The target is a protein, or possibly one domain of it, from Photorhabdus luminescens subsp. laumondii TTO1 (genome segment 10/17).

Target sequence: MNPYAVYDEIEEKRLEDEHYREIILEQQGMDAEIIYNKLPELAGIFSIETNKLFGELLTENDEAAELVNSLLYELSLMKVKMEDI

Starting binder: MEEKVKKFLEFLKEFFGEEPKNRPFEKILIYIFKIFQVVAAGAKDKEIEEKEEEEVKEALDKEEEEASEDFKKIIRLLKKLLKKLVEKVKEKQ

The predicted pose of the binder on its target:
């Protein structure tokens, strides 16, 4: 067994994993854009007071925004896995 | 109310690209809606029902026990989101 072949396999897999993560991040950006474009429809689902509350919660709190971003990332990862890229 | 639920579920189906055939995935969408309902009810009634919040949390805890590792990550995020949003609603009251 060639020890240098093992190193090449590890590095190749690392590069593939990095590329896969890049695809997920692109998907996350596209998903976030779809959500932002749908905000007017979401406003129709909830009352004016409720929509104002959600806007304030996400704008005023970095921790809440980070949780939403993490959720979008994990949902995008699941979506990519189900689409069998 | 039921029409609004239907529109929200249609939005989430559009987000994922197709109708989910996997029950855990469908449950995730339902729990997202339930979290927003608890928060919205709290804002409207000026008090979040502790029983309603606890019921959602307990349901998420049970789903986490049975879920695959990928779904566990999502369920943990949903629990954190529920807690953070409830905290912020209570601060504004």

Every structure and every effect on binding described here is a computed prediction, not a measurement.

## Step 1: Positions 47, 86, 88 and 92

Up, down, or flat: binding after E47->K/V86->A/K88->E/K92->R in the binder?

Result: Flat, by prediction. The starting design remains the parent, the best design so far.

Binder E88 keeps lysine's contact with target N61, adding a hydrogen bond to it and packing against L57. R92 retains the positive charge and the salt bridges to target E56 and E60. Positions 47 and 86 make no lasting contact before or after.

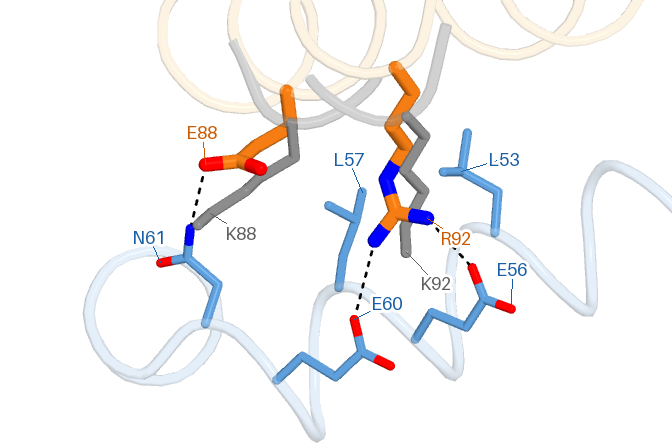
K92->R and K88->E near target L53, E56, L57, E60 and N61, with old side chains gray, new ones orange and target residues blue. Dashes in these pictures mark polar contacts in a single prediction; a bond that most other predictions lack is treated as absent in the text.

## Step 2: Positions 11 and 88

Suppose F11->L/K88->L were introduced. What would happen to binding?

Result: It would likely improve. This variant becomes the parent.

On the binder's first helix, L11 keeps target L42 but trades K38 for E41. On the last helix, L88 reaches target L57 as well as N61. Leucine is a plausible nonpolar partner for L57, although E88 also reached it, and neither substitution is tested alone.

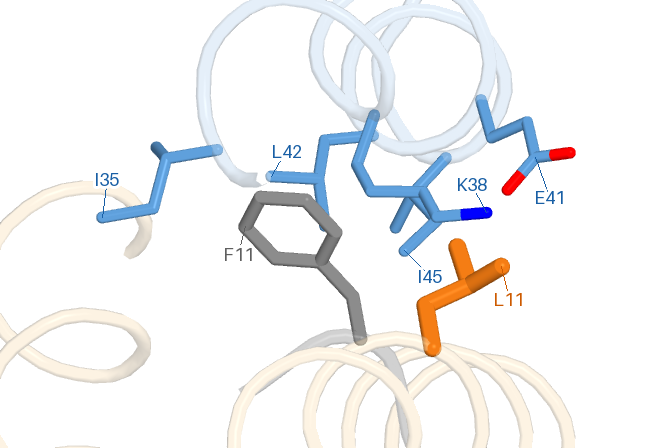
F11->L beside target K38, E41 and L42.

## Step 3: Positions 71 and 78

Does F71->Y/L78->V damage binding to the target?

Result: It doesn't; predicted binding is stable. The parent stays.

Binder Y71 holds target M78 but loses M82, while the shorter V78 still meets target L71. Elsewhere, binder K73 gains a salt bridge to target E74, and binder K92 loses one to E56. Both substitutions keep their general shape and chemistry, which may be why they are tolerated.

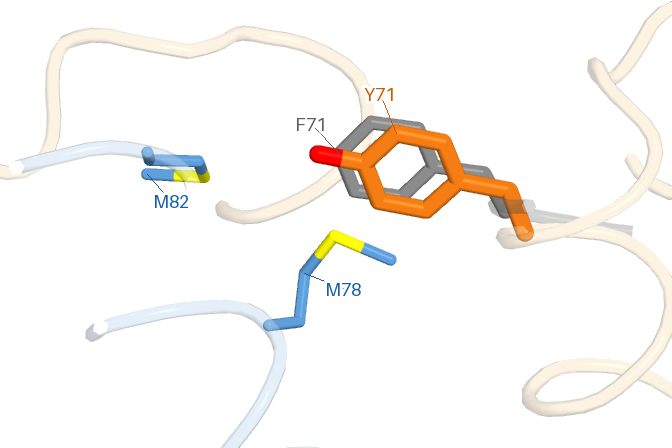
F71->Y beside target M78 and M82.

## Step 4: Positions 33 and 39

Is F33->W/V39->W affinity-enhancing, affinity-reducing, or neutral?

Result: Affinity-reducing, as modelled. The parent stays.

In the parent's second helix, F33 rests on target F46 and V39 on target F54. The variant cannot be placed reliably, so its contacts are unknown. Tryptophan is hydrophobic too, but may be too bulky at one or both sites.

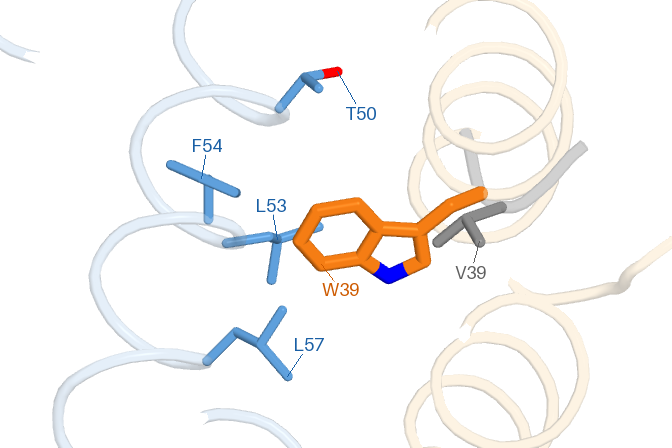
V39->W with target T50, L53, F54 and L57.

## Step 5: Positions 11, 25 and 81

In which direction does L11->V/F25->Y/L81->M push binding?

Result: Sharply upward in the prediction. All three substitutions enter the parent.

Binder Y25 keeps phenylalanine's packing on target L75, M78 and M82, adds K79, and hydrogen-bonds to the backbone of M78 and K79. Tyrosine suits such a site by adding a polar tip to an aromatic ring. Binder V11 picks up target K38, and M81 settles on target L71, which leucine only grazed. The hydrogen bonds are an attractive explanation, but their share is not isolated.

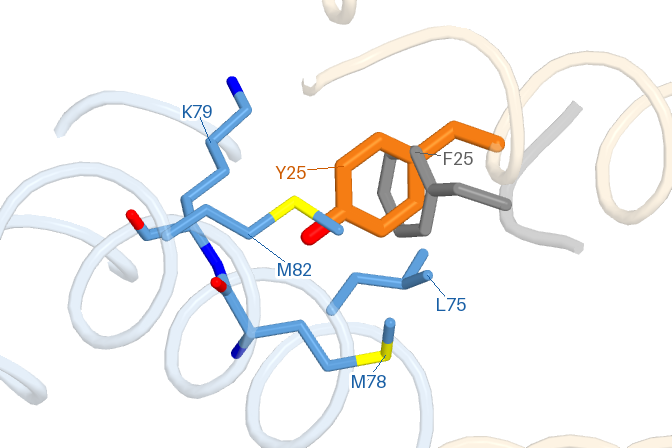
F25->Y among target L75, M78, K79 and M82.

## Step 6: Positions 11 and 36

Does V11->L/F36->I strengthen or weaken the complex?

Result: Neither, according to the prediction. The parent is kept.

Binder L11 exchanges target K38 for I45, keeping E41 and L42. I36 meets target F46 and F54 just as phenylalanine does, so an aromatic ring seems dispensable there. Restoring leucine at 11 with so little effect also suggests that valine was not the main source of the previous gain.

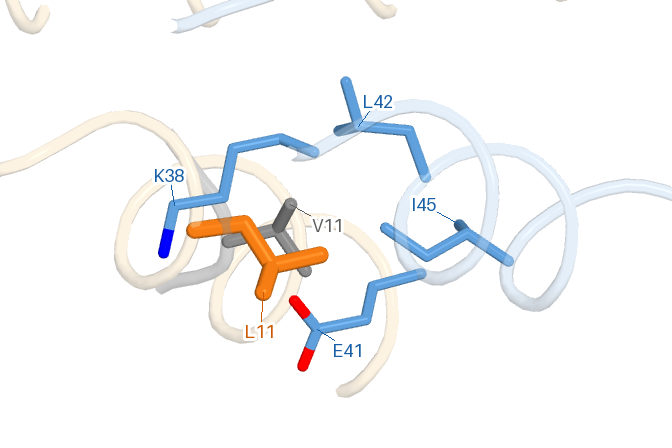
V11->L beside target K38, E41, L42 and I45.

## Step 7: Positions 36, 71, 81 and 92

Up, down, or flat: binding after F36->I/F71->W/M81->L/K92->R?

Result: Up, as computed. The new parent carries all four.

Binder I36, W71 and R92 keep their predecessors' target partners. Position 81, leucine again, moves from target L71 to L67 and V68. Binder F8 gains target F46, and a hydrogen bond from Y25 switches from the backbone of target M78 to that of L75. The overall fit may be better, but these contacts single out no cause.

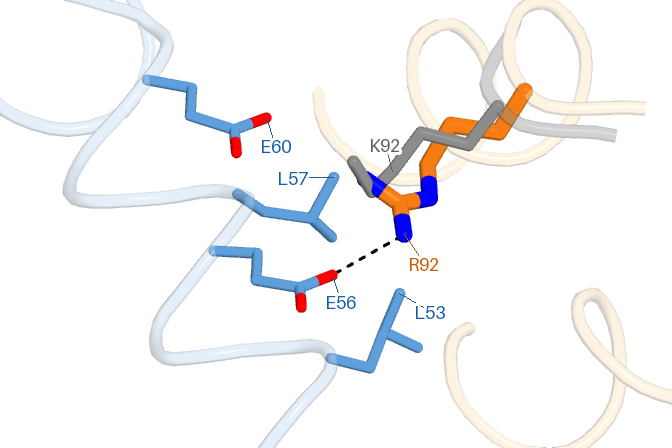
K92->R near target L53, E56, L57 and E60.

## Step 8: Positions 11, 15, 26 and 46

Suppose the binder received V11->L/F15->M/E26->D/K46->L. How would binding respond?

Result: It would probably weaken greatly. The parent stands.

Binder F15 spans target D31, I35, L72, L75 and K79, and its backbone hydrogen-bonds to K79. M15 reaches only I35 and K38, L11 keeps only L42, and the binder shifts. Positions 26 and 46 have no stable contact either way. Since L11 was tolerated earlier, losing the broad ring at 15 is the leading suspect.

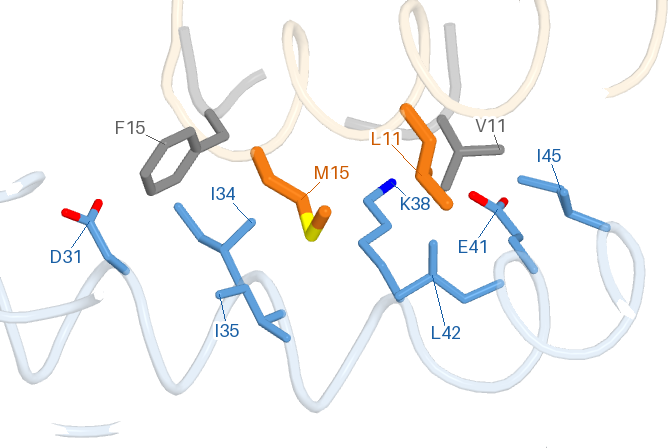
F15->M and V11->L near target D31, I35, K38 and L42.

## Step 9: Positions 7, 85 and 88

Does K7->R/L85->M/L88->N damage binding?

Result: It does; predicted binding suffers badly. None is adopted.

Binder R7 only brushes target I45, against which lysine packed. N88 hydrogen-bonds to target N61 but gives up L57, while M85 packs more closely than leucine on F54, L57 and L58. Binder V11, E14 and F15 also lose contacts. The first helix may be loosening, though the contacts hardly explain so large a drop.

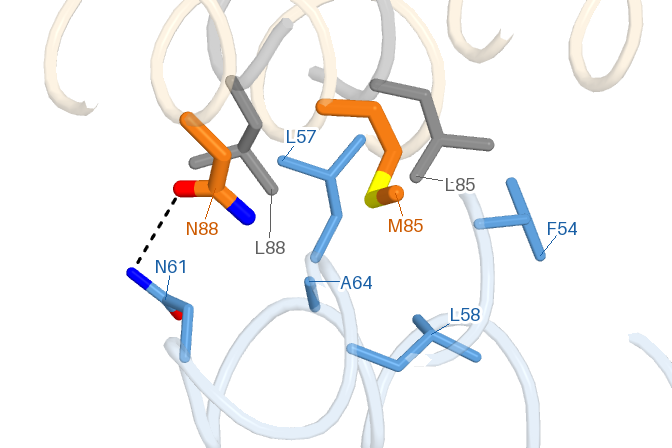
L85->M and L88->N near target F54, L57, L58 and N61.

## Step 10: Positions 14, 33, 71 and 81

How should E14->R/F33->I/W71->L/L81->Y be classed: affinity-enhancing, affinity-reducing, or neutral?

Result: Strongly affinity-reducing in the model. The parent is unchanged.

Binder R14 loses target I34, and Y81 keeps V68 but loses L67. The smaller I33 and L71 still touch target F46 and M78, respectively. The binder shifts, and its K7 and F8 leave target I45. Tyrosine may crowd a site where leucine and methionine fit, but any of the four could contribute.

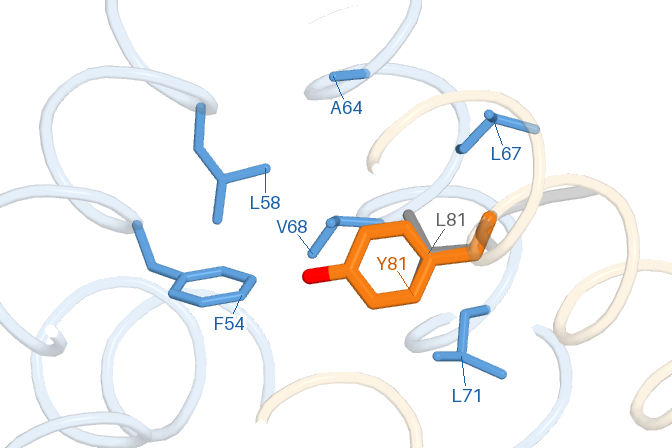
L81->Y near target A64, L67, V68 and L71.

## Step 11: Positions 36, 39, 71 and 74

Which way does I36->S/V39->I/W71->F/I74->Y push binding?

Result: Steeply downward, by prediction. The parent is retained.

No trustworthy placement emerges, so only the old contacts can guide us. Serine removes most of the nonpolar surface that binder I36 offers target F46 and F54. Tyrosine adds bulk where binder I74 meets target E74 and L75. These seem likelier causes than the conservative I39, or F71, which earlier parents carried.

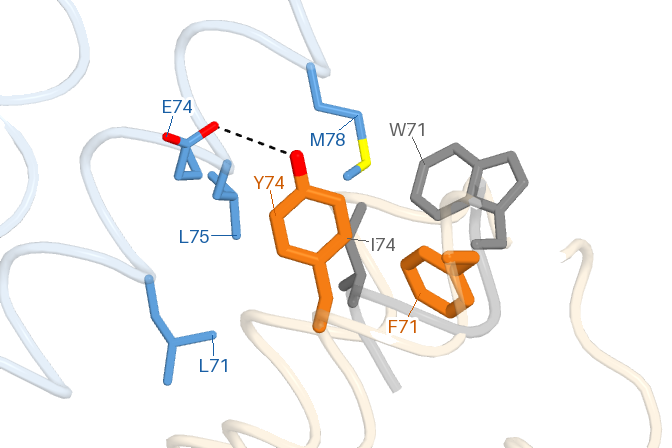
I74->Y and W71->F with target L71, E74, L75 and M78.

## Step 12: Positions 14, 33, 39 and 74

Does E14->G/F33->T/V39->E/I74->V strengthen or weaken the complex?

Result: It is predicted to weaken it severely. The parent stays.

Binder E39 loses target F54, plausibly because a charge is a poor partner for that ring. G14 loses target I34, and glycine can destabilize a helix. T33 still touches target F46, and V74 even adds target L71, but the binder shifts and its F8 leaves target L42 and I45.

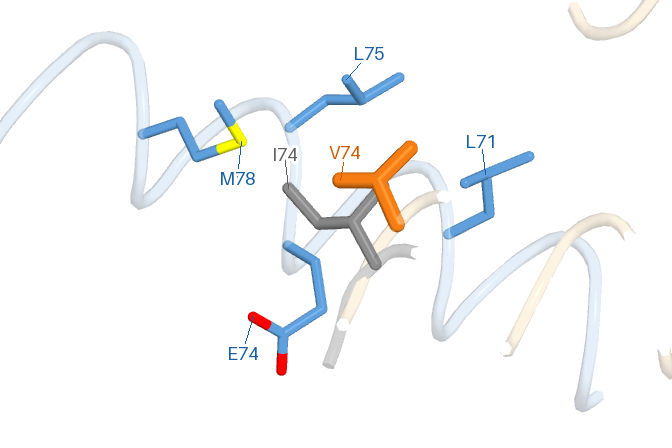
I74->V beside target L71, E74 and L75.

## Step 13: Positions 4, 12, 25 and 71

Up, down, or flat: binding after K4->L/L12->W/Y25->S/W71->I?

Result: Far down, as modelled. Nothing carries forward.

Binder S25 has a hydroxyl but apparently lacks tyrosine's reach: the backbone hydrogen bonds vanish, and it merely skims target M78, as does binder I71. L4 and W12 lose target I45 and L42, respectively. With support thinning in both regions, the blame cannot be apportioned.

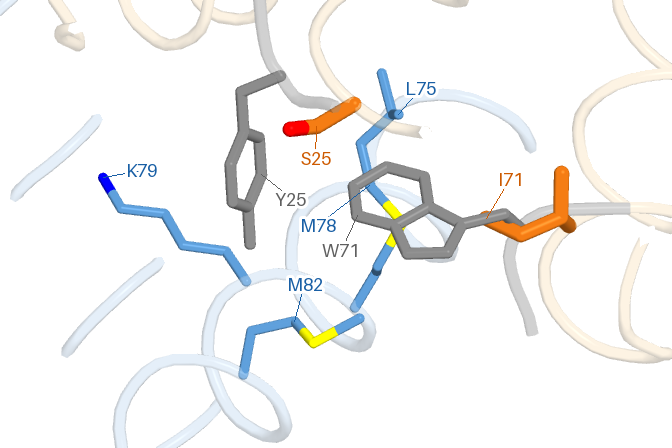
Y25->S and W71->I near target L75, M78, K79 and M82.

## Step 14: Positions 12 and 15

Suppose we made L12->I/F15->E. What would binding do?

Result: It would probably fall a long way. The parent holds.

Binder E15 keeps none of phenylalanine's contacts, and I12 loses target L42. Glutamate is ill suited to covering target I35, L72 and L75, and target D31 could repel it. As with methionine, the result suggests that the ring matters, although neither replacement is tested alone.

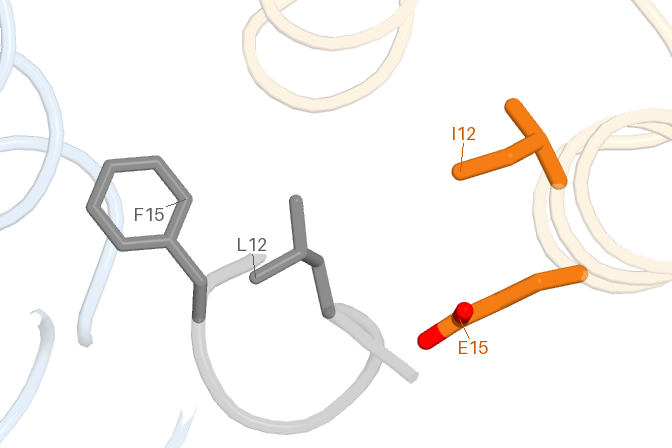
F15->E and L12->I, with the old binder overlaid on the new pose and no target residue near enough to draw.

## Step 15: Positions 11 and 77

Does V11->K/L77->Y harm binding?

Result: It does; computed binding suffers heavily. The parent remains.

Binder K11 abandons target K38, E41 and L42 for L72 as the pose changes, and binder F8 loses target L42 and F46. Y77 keeps leucine's partners, target S70, L71 and E74, and adds L67. A positive charge beside target K38, where nonpolar residues have served, is the more plausible problem.

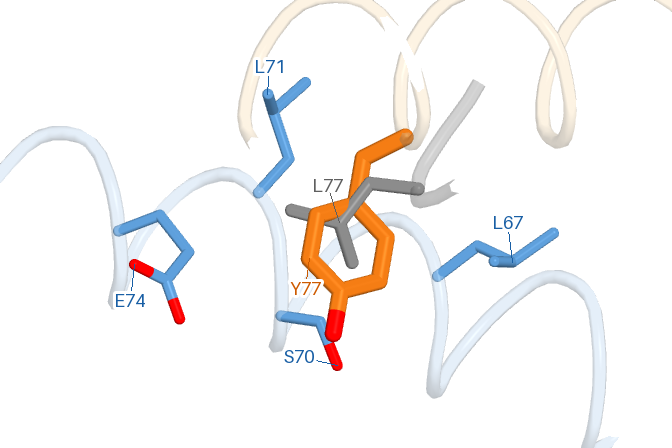
L77->Y beside target L67, S70, L71 and E74.

## Step 16: Positions 4, 8, 78 and 89

Is K4->F/F8->S/L78->S/V89->G affinity-enhancing, affinity-reducing, or neutral?

Result: Markedly affinity-reducing, by prediction. The parent is kept.

Binder F4 preserves the contact with target I45, but the other substitutions strip away nonpolar surface. S8 only grazes I45, where phenylalanine covered L42, I45 and F46. S78 scarcely reaches target L71, and G89 loses target L53. The binder's own core may suffer too.

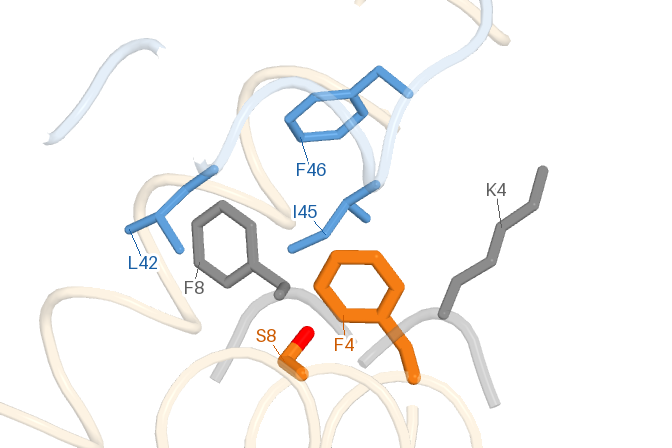
F8->S and K4->F near target L42, I45 and F46.

## Step 17: Positions 8, 28 and 73

In which direction does F8->L/I28->A/K73->E move binding?

Result: Far downward in the prediction. The parent stays.

Binder L8 keeps target I45 but loses L42 and F46, suggesting that hydrophobicity without the ring is not enough. E73 replaces a salt bridge to target E74 with a nearby like charge. A28 touches target L75 more closely than isoleucine did. Lost packing and repulsion may both contribute.

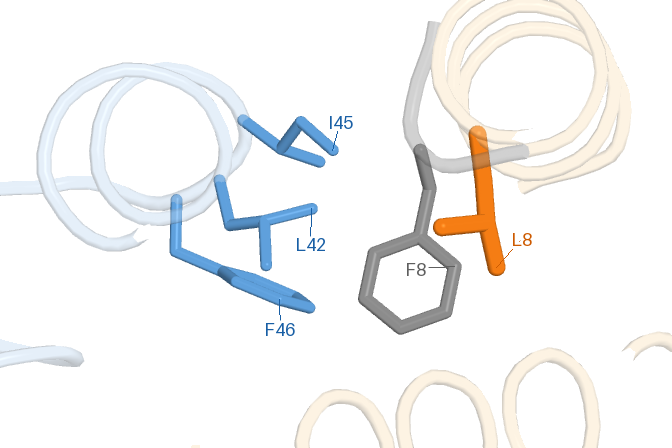
F8->L beside target L42, I45 and F46.

## What the target wants

The best design comes from step 7. It carries F11->V/F25->Y/F36->I/F71->W/K88->L/K92->R, has a confidently modelled interface, and is predicted to bind far better than the start.

Final binder: MEEKVKKFLEVLKEFFGEEPKNRPYEKILIYIFKIIQVVAAGAKDKEIEEKEEEEVKEALDKEEEEASEDWKKIIRLLKKLLKKLVELVKERQ

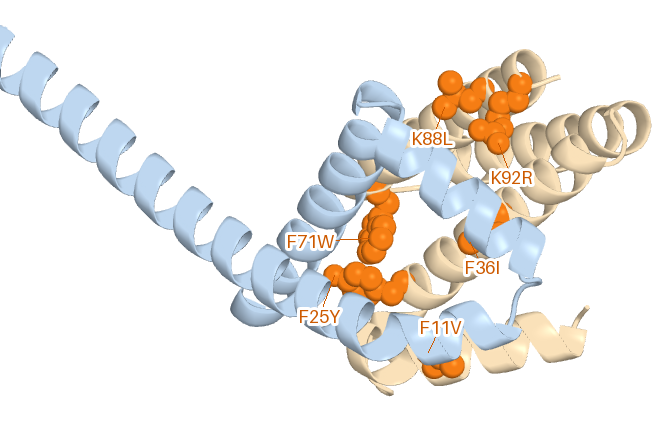
The final complex, with the target pale blue, the binder pale orange and side chains that differ from the start as orange spheres.

Because substitutions always come in groups, preferences at single positions are inferences. The predictions favor a broad hydrophobic face: binder F8 over target L42, I45 and F46, binder F15 among target I35, L72 and L75, and binder Y25 along target L75 to M82, hydrogen-bonding to the backbone. Binder position 71 suits an aromatic against target M78.

Around these, they favor valine or leucine at binder position 11, isoleucine or phenylalanine at 36, valine at 39, leucine or methionine at 81, and leucine at 88. Positive side chains at binder 73, 84 and 92 complement target E74, E63 and the E56/E60 pair, respectively.

They disfavor shrinking the rings at binder 8, 15 and 25, placing charges at 11, 15 or 39, setting an acid against target E74, and putting tryptophan at 33 and 39 together.